# Edits to an antibody Fv directed against an acyl-CoA thioesterase

The target is an acyl-CoA thioesterase from Alteromonadaceae, with the sequence: MKRVALNYNIPFFDVDSYRVVWHGNYPKYLEMSRCALLNDIGCPYGVMEEHGFFFPIVDLQVKYVKPLVFEQKIIIESYLVEWKNRLKINYVIRDQQSGDICTKAKSTQFAVAMAERITQYEMPAFVVDAVNAWMKKDD

The starting binder is an antibody Fv: VH: EVQLQQSGAELVRPGALVKLSCKASGFTSDDYTIHWVKQRPEQGLEWIGWITPASGVAIYDPRFRGKASITADTSSNTAYLQLSSLTSEDAAVYYCATVDYEESYTFAYWGQGTTLTVSA VL: DIQMTQSPSSLFASLGGKVTITCKASQDINNEVAWFQHKPGKGPRLLIHYASTLQPGIPSRFSGSGSGRDYSFSISNLEPEDIATYYCLQYYKGYTFGGGTKLEIK

Predicted starting complex, target first:
């Protein structure tokens, strides 16, 4: 699957007194990578709003394999696994030096029409079209 | 099962450039990494760097910056090690390897190696 | 960088005997050490991970032990197929191989 990767250096305010990342910061890392992925596809949240939709997260799963620590350089990868009915994204956080997996995660989003607040059965066509174009761009 | 198949032996001239390949198969996900390792008989094993083929992100040991370039072709599941400005010090066997992220968290799978000879 | 000092650099041993190889890390590596067998013309073979855990299919005459900075690898009941070079690897932070130990059997 085609992936987006972000570099991030773990700052002091992300860690507890043992210099380990507090669990509550992980959704922030995932969101940063998700925003980069959607931007690369051509469907950042602003574009989704312009089309009259918002995409709430309805499921988020995080598996902690190795702790992240203060000053660790990490790579936050994200990739699409579904965009027909739901927007499903998988994430991998790696140690930059070794490439070793530290975290695996998954998120699921619905498309919701903003005016009526009606959940869509299928992803809007503009999302599907953008993903298809994006996948062909790097072949 | 996971298998890594490397390209055949290379004989090259000093100052030239060579590109070695490592074809991966048997992975259950795209999360794998390919690492490159240099082996000289008197020097042991030296880690060169790694790539995630799915993202194309590559990282190098500082000793190999400017010498090595690691790339990948996701469509063929093949990673490449390119070595430039070859000297006799680059003559070695080069291995690709991958980490088992489920059990050992270390280099559980290796290619067969590619012998690089640099002749004057 | 974590340094791995492997000793001895070479060994001679008799069939049926026992050998021990050591690796010392420059800092505590929390048992994240692996041991590999390397024969000419083949890729290295992972024997032991996490200091003492045997890989599937590896004979029990191979063993590993240690903690902190000090780790050992042993082969008992030596067989002709054990002629190889053996390496330790730390994988706690980055990757560092030991210098290797060439085992020959007389």
């Amino acid at each position: 699957m085609k992936r987006v990767a972000l570099n991030y250096n773990i700052p002091f305010f992300d860690v507890d007194s043992y210099r380990v990342v507090w669990h509550g910061n992980y959704p922030k890392y995932l969101e940063m990578s998700r925003c980069a992925l959607l931007n690369d596809i051509g469907c950042p949240y602003g574009v989704m709003e312009e089309h009259g939709f918002f995409f709430p997260i309805v499921d988020l799963q995080v598996k902690y394999v190795k702790p992240l620590v203060f000053e660790q350089k990490i790579i936050i990868e994200s990739y699409l696994v579904e965009w027909k009915n739901r927007l499903k994204i998988n994430y991998v956080i790696r140690d930059q030096q070794s490439g070793d997996i530290c975290t695996k995660a998954k998120s699921t989003q619905f498309a919701v029409a903003m005016a009526e607040r009606i959940t869509q059965y299928e992803m809007p066509a503009f999302v599907v079209d953008a993903v298809n174009a994006w996948m062909k761009k790097d072949d | 099962e996971v298998q890594l198949q490397q390209s055949g032996a290379e004989l090259v001239r000093p100052g030239a450039l060579v590109k070695l390949s490592c074809k991966a198969s048997g992975f259950t996900s795209d999360d794998y990494t390919i690492h490159w390792v240099k082996q000289r008989p008197e020097q042991g094993l030296e880690w060169i760097g790694w790539i995630t083929p799915a993202s194309g992100v590559a990282i190098y040991d500082p000793r190999f910056r400017g010498k090595a370039s690691i790339t990948a072709d996701t469509s063929s599941n093949t990673a490449y090690l390119q070595l430039s400005s070859l000297t006799s010090e680059d003559a070695a066997v080069y291995y690709c390897a991958t980490v088992d992220y489920e059990e050992s968290y270390t280099f559980a799978y290796w290619g067969q190696g590619t012998t690089l000879t640099v002749s004057a | 960088d974590i340094q791995m000092t492997q000793s001895p650099s070479s060994l001679f041993a008799s069939l049926g005997g026992k050998v021990t190889i050591t690796c010392k890390a420059s800092q505590d590596i929390n048992n994240e050490v692996a041991w590999f067998q390397h024969k000419p013309g083949k890729g290295p073979r992972l024997l032991i991970h996490y200091a003492s855990t045997l890989q599937p299919g590896i004979p029990s005459r191979f063993s590993g032990s240690g903690s902190g900075r000090d780790y050992s690898f042993s082969i008992s009941n030596l067989e002709p197929e054990d002629i190889a070079t053996y390496y330790c690897l730390q994988y706690y932070k980055g990757y560092t191989f030991g210098g290797g130990t060439k085992l020959e059997i007389k």

The site centers on a target loop running from Gln96 to Ile101, together with neighboring strand residues such as Ile75, Arg94 and Lys104. Met1, Arg3, Val65 and Lys66 also border it. Binder residues carry the prefix VH or VL, and unprefixed residues belong to the target. Numbering is sequential along each chain and follows no antibody scheme. However plausible, all structures and binding effects described here are computed, not measured.

## VH Asp31→Trp + VH Ala54→Glu + VH Tyr101→Lys + VL Tyr91→Asn

In the starting design, VH Asp31 forms salt bridges with Arg3 and Lys104, and its backbone hydrogen-bonds to Arg94. VH Ala54 rests against Arg3. VH Tyr101 lies on Asp100 and Ile101 and bonds to the Gly99 backbone, while VL Tyr91 grazes Lys66 and Asp100.

Given these edits, predicted binding drops sharply, and the variant cannot be placed reliably on the target. Losing the salt bridges is a plausible cause, but the effects of the four edits cannot be separated.

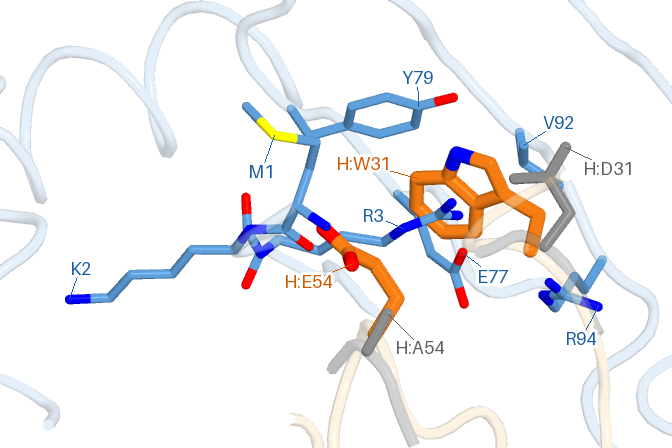
VH Asp31→Trp and VH Ala54→Glu are laid onto the earlier pose, with old side chains in gray, new ones in orange and target residues, including Arg3 and Arg94, in blue. The close-ups each come from a single predicted structure, whose polar contacts are dashed; the discussion ignores those that don't recur across predictions.

## VH Tyr32→Trp + VH Thr33→Ile + VH Ser55→Asn + VH Val99→Thr

All four original residues make only glancing contact: VH Tyr32 with Arg94, VH Thr33 with Arg94 and Gly99, VH Ser55 with Arg3, Ala5 and Glu77, and VH Val99 with Asp100.

The variant's affinity is estimated to be far lower than that of the starting design. No dependable binding geometry emerges. Three edits add bulk, which may crowd the interface, although none can be blamed individually.

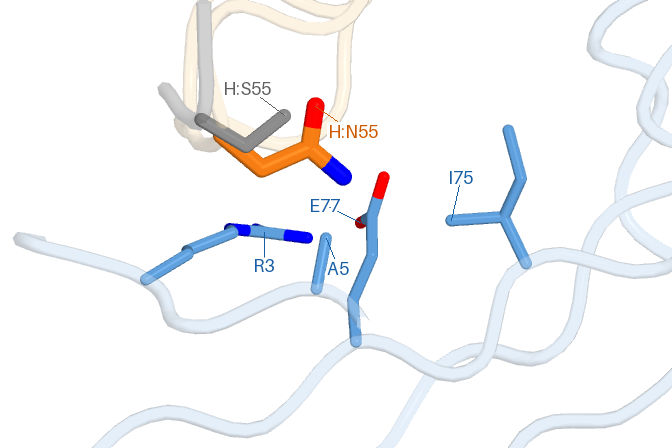
VH Ser55→Asn is laid onto the earlier pose beside Arg3, Ala5, Ile75 and Glu77.

## VH Thr52→Leu

VH Thr52, in CDR-H2, sits against Arg94. The predicted effect of leucine on binding is essentially null, and the starting design is retained.

VH Leu52 keeps the Arg94 contact, suggesting that either side chain can support the arginine. Elsewhere, VH Ile59 gains contact with Gln97, while VH Trp50 loses its packing against Gln96 and the VH Asp30 backbone loses its bond to Arg3.

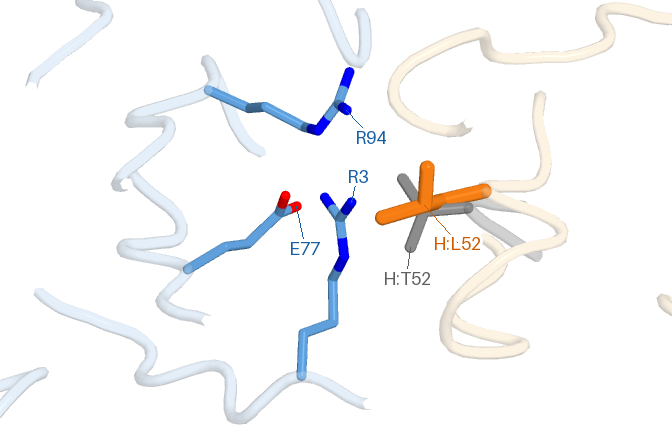
VH Thr52→Leu is shown with Arg3, Glu77 and Arg94.

## VH Asp30→Ile

VH Asp30, in CDR-H1, hydrogen-bonds to the backbone of Met1 and, through its own backbone, to Arg3. Modelling indicates that isoleucine greatly weakens the interface.

The resulting pose is too uncertain for contacts to be assigned. A branched hydrocarbon may be poorly suited to the polar surroundings of the target's N-terminus.

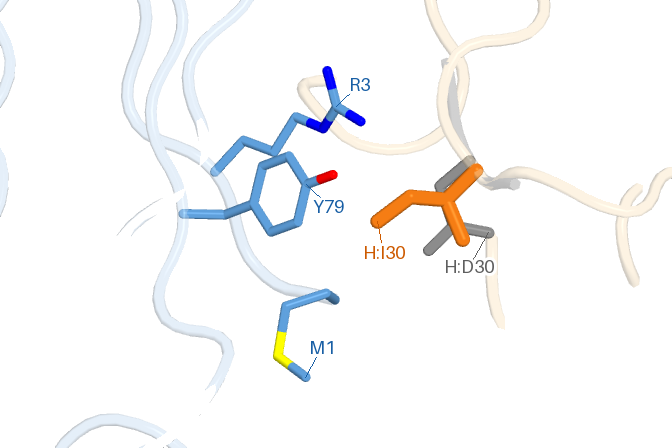
VH Asp30→Ile is shown with Met1, Arg3 and Tyr79.

## VH Tyr105→Trp

VH Tyr105, in CDR-H3, lies against Val65 and Lys66. With tryptophan in its place, computed binding falls steeply.

The variant has no reliable pose, so contacts offer no explanation. The larger indole may be hard to accommodate among the binder residues that surround it in this design.

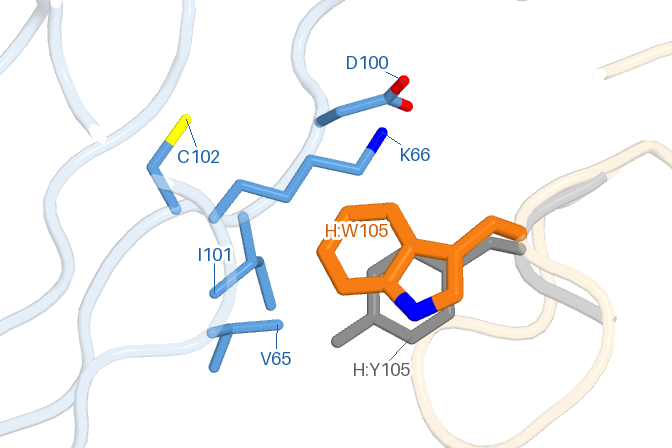
VH Tyr105→Trp is laid onto the earlier pose near Val65, Lys66 and Asp100.

## VH Asp31→Ser

This edit replaces the carboxylate that pairs with Arg3 and Lys104 with a small hydroxyl group. Estimated affinity is far below that of the starting design.

The Fv can no longer be positioned with confidence. Because serine remains polar and adds no bulk, the likely cause is the missing negative charge between two basic target residues.

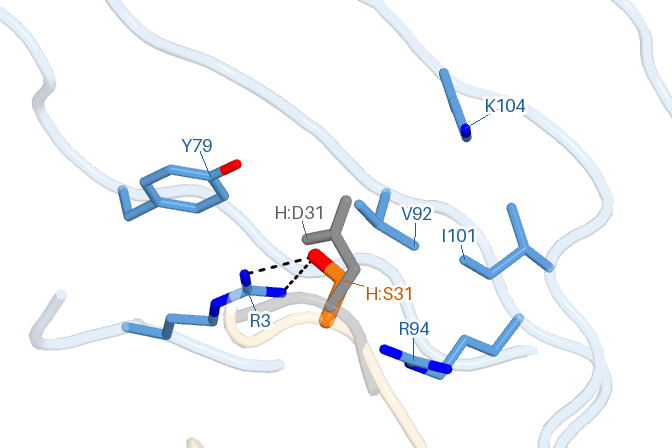
VH Asp31→Ser is shown with Arg3, Arg94, Ile101 and Lys104.

## VH Asp30→Arg

Arginine reverses the charge of the residue that bonds to Met1 and Arg3. The computed effect on binding is about neutral, and the edit is not carried forward.

VH Arg30 only brushes Arg3, and the salt bridge from VL Glu32 to Lys66 disappears. The aspartate's hydrogen bonds thus seem dispensable. Taken with the isoleucine result, this suggests that polarity matters more here than the sign of the charge.

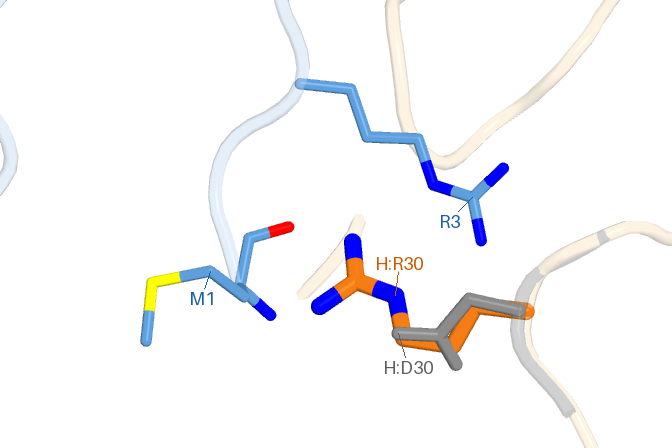
VH Asp30→Arg is shown with Met1 and Arg3.

## VH Tyr101→Ile

VH Tyr101, in CDR-H3, bonds to the Gly99 backbone and covers Asp100 and Ile101. According to the model, isoleucine weakens the interface.

The variant's placement is uncertain. A side chain that branches close to the backbone and cannot hydrogen-bond may be a poor partner for the target loop's exposed peptide groups.

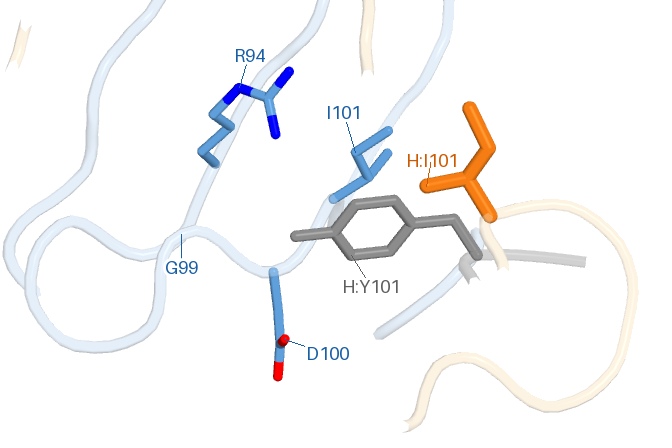
VH Tyr101→Ile is shown with Arg94, Gly99, Asp100 and Ile101.

## VH Val99→Arg

VH Val99, at the base of CDR-H3, only just reaches Asp100. With arginine here, predicted binding rises, and this variant becomes the best design so far.

VH Arg99 forms a salt bridge with Asp100, and this probably explains the gain, since a long cationic side chain can pair with a carboxylate as valine cannot. VH Asp31 also gains contact with Ile101, and VL Tyr95 bonds to the Ser98 backbone. These gains apparently outweigh the loss of the VH Asp30 bond to Arg3, the VH Tyr105 contact with Val65 and the VL Glu32 bridge to Lys66.

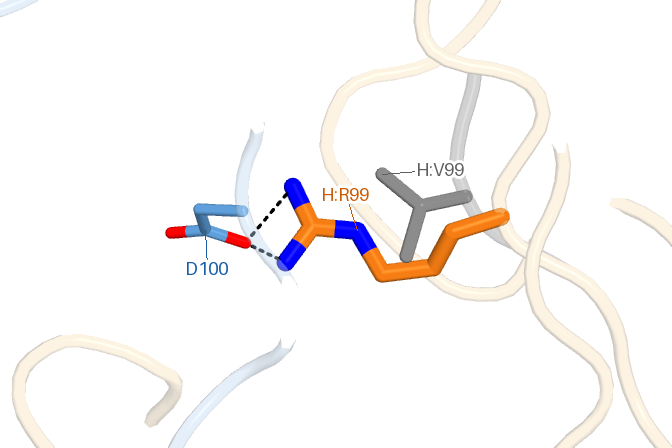
VH Val99→Arg is shown with Asp100.

## VH Tyr32→Val

VH Tyr32, in CDR-H1, has marginal contact with Arg94. The valine variant's affinity is estimated to be lower than that of the best design so far.

VH Val32 still skims Arg94, and the differences appear in CDR-H3. VH Arg99 gains packing against Asp100, while VH Tyr101 loses both its packing there and its bond to Gly99. The ring of VH Tyr32 may therefore help to position that loop.

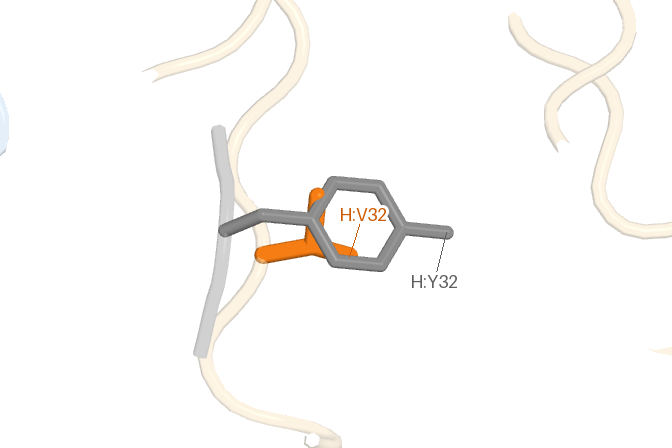
VH Tyr32→Val is shown, with no target residue close enough to be drawn.

## VH Tyr101→Asn + VL Tyr91→Glu + VL Gly94→Ser + VL Tyr95→Thr

VH Tyr101 lies along Gly99, Asp100 and Ile101 and bonds to the Gly99 backbone. In CDR-L3, VL Tyr91 lightly touches Asp100, VL Gly94 grazes Gln97 and Ser98, and VL Tyr95 rests on Ser98 and bonds to its backbone. The combined effect on binding is predicted to be favorable, and all four edits are carried forward.

VL Ser94 now meets Gln97, and VH His35 gains a hydrogen bond to the Ser98 backbone. The other three new residues make no persistent target contact. Removing three tyrosines may let the target loop settle differently between VH and VL, but no single edit can be credited.

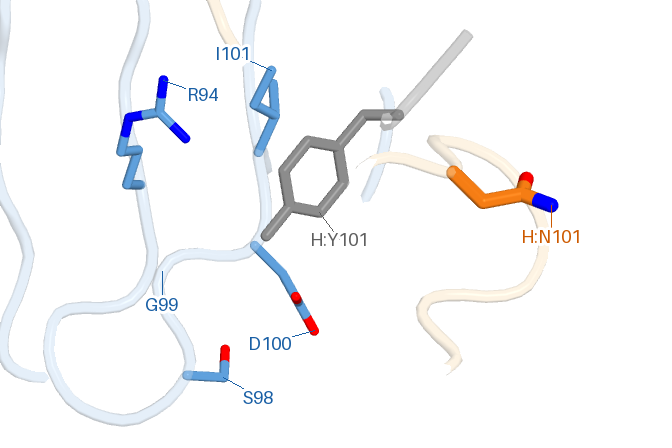
VH Tyr101→Asn is shown with Arg94 and the stretch from Ser98 to Ile101.

## VH Asp30→His + VH Asp31→Ser + VH Arg99→Trp + VH Glu102→Lys

In the best design so far, VH Asp30 only skims Met1 and Arg3, and VH Glu102 has no lasting target contact. VH Asp31 pairs with Arg3 and Lys104 and also contacts Arg94 and Ile101, while VH Arg99 pairs with Asp100.

Modelling indicates that the edits severely weaken the interface, leaving no trustworthy pose. Removing the salt bridges of both VH Asp31 and VH Arg99 is the likely reason, consistent with the earlier result for VH Asp31→Ser alone.

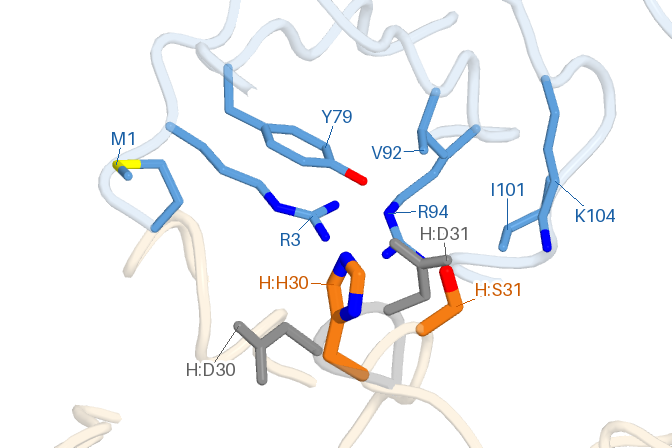
VH Asp31→Ser and VH Asp30→His are laid onto the earlier pose near Met1, Arg3, Arg94 and Lys104.

## VH Tyr105→Trp in the edited background

VH Tyr105 now lies against Asp100 and bonds to the Ile101 backbone. Given tryptophan at this position, predicted binding rises, and the edit is kept.

VH Trp105 spans Val65, Lys66 and Asp100, and VH Thr52 regains contact with Arg94. The broad indole seems to join two neighboring target loops into one contact surface. The same edit is predicted to be strongly unfavorable in the starting design, so the intervening edits presumably supply the space or loop position that it needs.

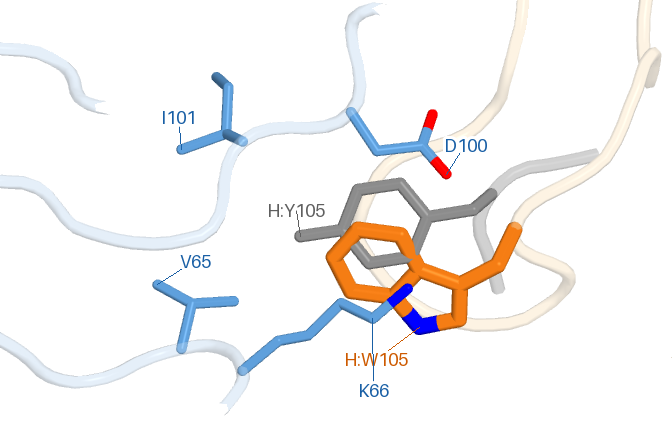
VH Tyr105→Trp is shown with Val65, Lys66, Asp100 and Ile101.

## VL Glu91→Tyr

This edit restores the starting residue where VL Glu91 makes no sustained target contact. Estimated affinity is lower than that of the best design so far.

The tyrosine has no stable target contact either. However, VH Thr52 parts from Arg94, and VH Asn101 loses a bond to the Ile101 backbone that it makes in the best design so far. Glutamate therefore appears to help indirectly, perhaps by shaping CDR-H3.

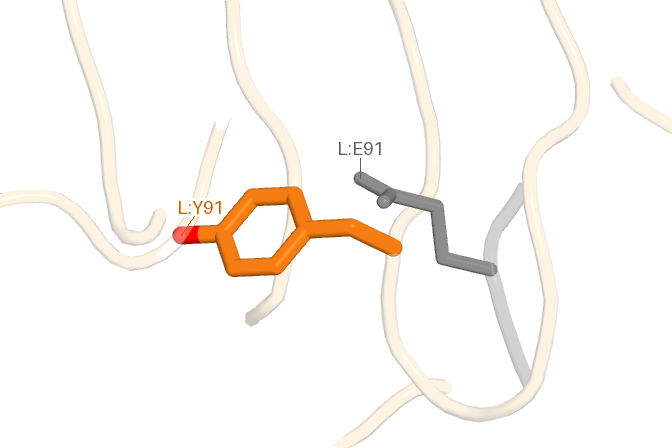
VL Glu91→Tyr is shown, with no target residue near enough to be drawn.

## VH Arg99→Lys

VH Arg99 lies against Ser98 and Asp100 and forms a salt bridge with the latter. The computed effect of lysine on binding is unfavorable.

VH Lys99 keeps the salt bridge and bonds to the Ser98 backbone, but VH His35 loses its own bond there, and VH Asn101 loses its bond to Ile101. Charge alone seems insufficient, and arginine's flat guanidinium group may organize the surrounding hydrogen bonds better.

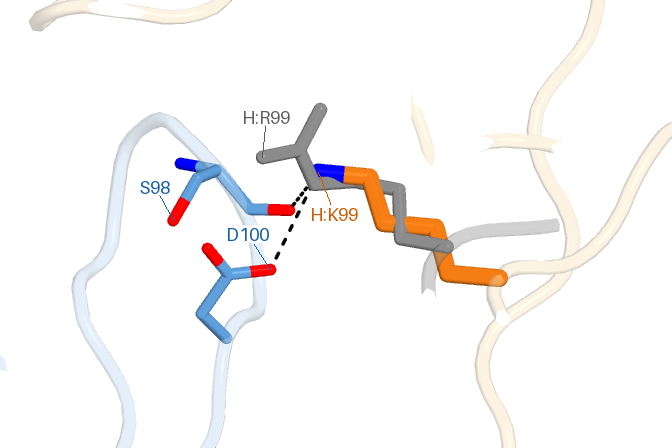
VH Arg99→Lys is shown with Ser98 and Asp100.

## VH Ile59→Trp

VH Ile59, in CDR-H2, nestles against Ile75 and Gln96. In the model, tryptophan weakens the interface, and the edit is discarded.

VH Trp59 contacts Gln96 and Gln97 but leaves Ile75. VH Trp50 gains packing against Gln97 as VH Trp47 loses it, and the bonds from VH Trp50 to Gln96 and from VH His35 to Ser98 disappear. The larger ring probably nudges the target loop away from its hydrogen-bonding partners.

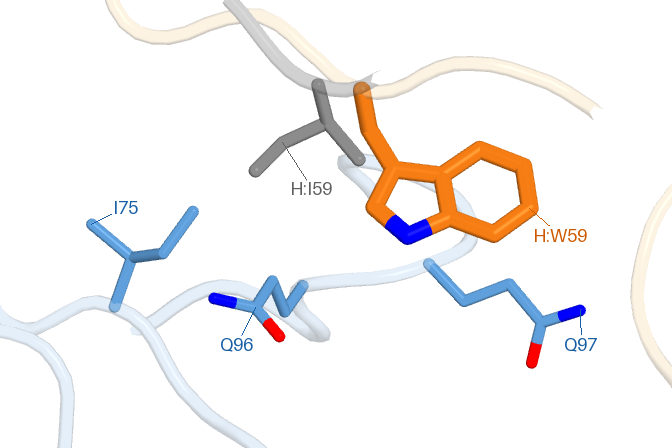
VH Ile59→Trp is shown with Ile75, Gln96 and Gln97.

## VH Val99→Arg + VH Tyr101→Asn + VH Tyr105→Trp + VL Tyr91→Glu + VL Gly94→Ser + VL Tyr95→Thr

The best design overall carries these six edits. Its interface is modelled with confidence, and it is predicted to bind far better than the starting design.

Its sequence is: VH: EVQLQQSGAELVRPGALVKLSCKASGFTSDDYTIHWVKQRPEQGLEWIGWITPASGVAIYDPRFRGKASITADTSSNTAYLQLSSLTSEDAAVYYCATRDNEESWTFAYWGQGTTLTVSA VL: DIQMTQSPSSLFASLGGKVTITCKASQDINNEVAWFQHKPGKGPRLLIHYASTLQPGIPSRFSGSGSGRDYSFSISNLEPEDIATYYCLQEYKSTTFGGGTKLEIK

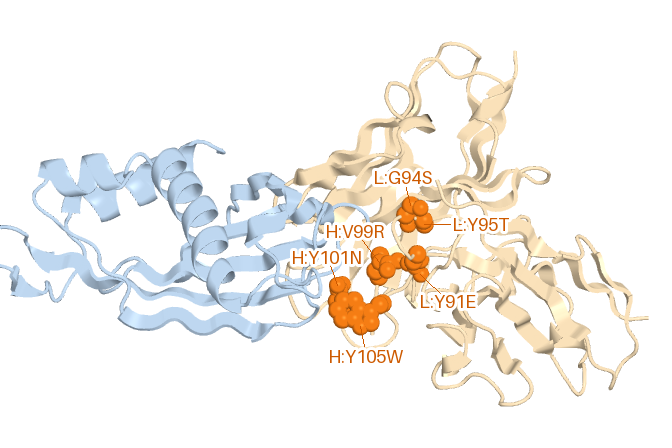
The whole final complex is shown with the target in pale blue, the binder in pale orange and side chains that differ from the start as orange spheres.

The predictions favor a binder that holds the Gln96 to Ile101 loop and matches the charges around it. They call for aspartate at VH position 31, facing Arg3 and Lys104, and for arginine in preference to lysine or valine at VH position 99, facing Asp100. VH His35, VH Trp50 and VH Asn101 supply hydrogen bonds to the loop's backbone, while the compact, hydrophobic VH Ile59 meets Ile75. Tryptophan at VH position 105 extends the interface over Val65 and Lys66, but is favored only with the edited CDR-H3 and CDR-L3 in place.

The predictions argue against removing the charge at VH position 31, placing isoleucine at VH position 30 or 101, or enlarging VH Ile59 to tryptophan. They also favor keeping VH Tyr32 and VL Glu91, which have little or no contact with the target but appear to support the residues that engage it.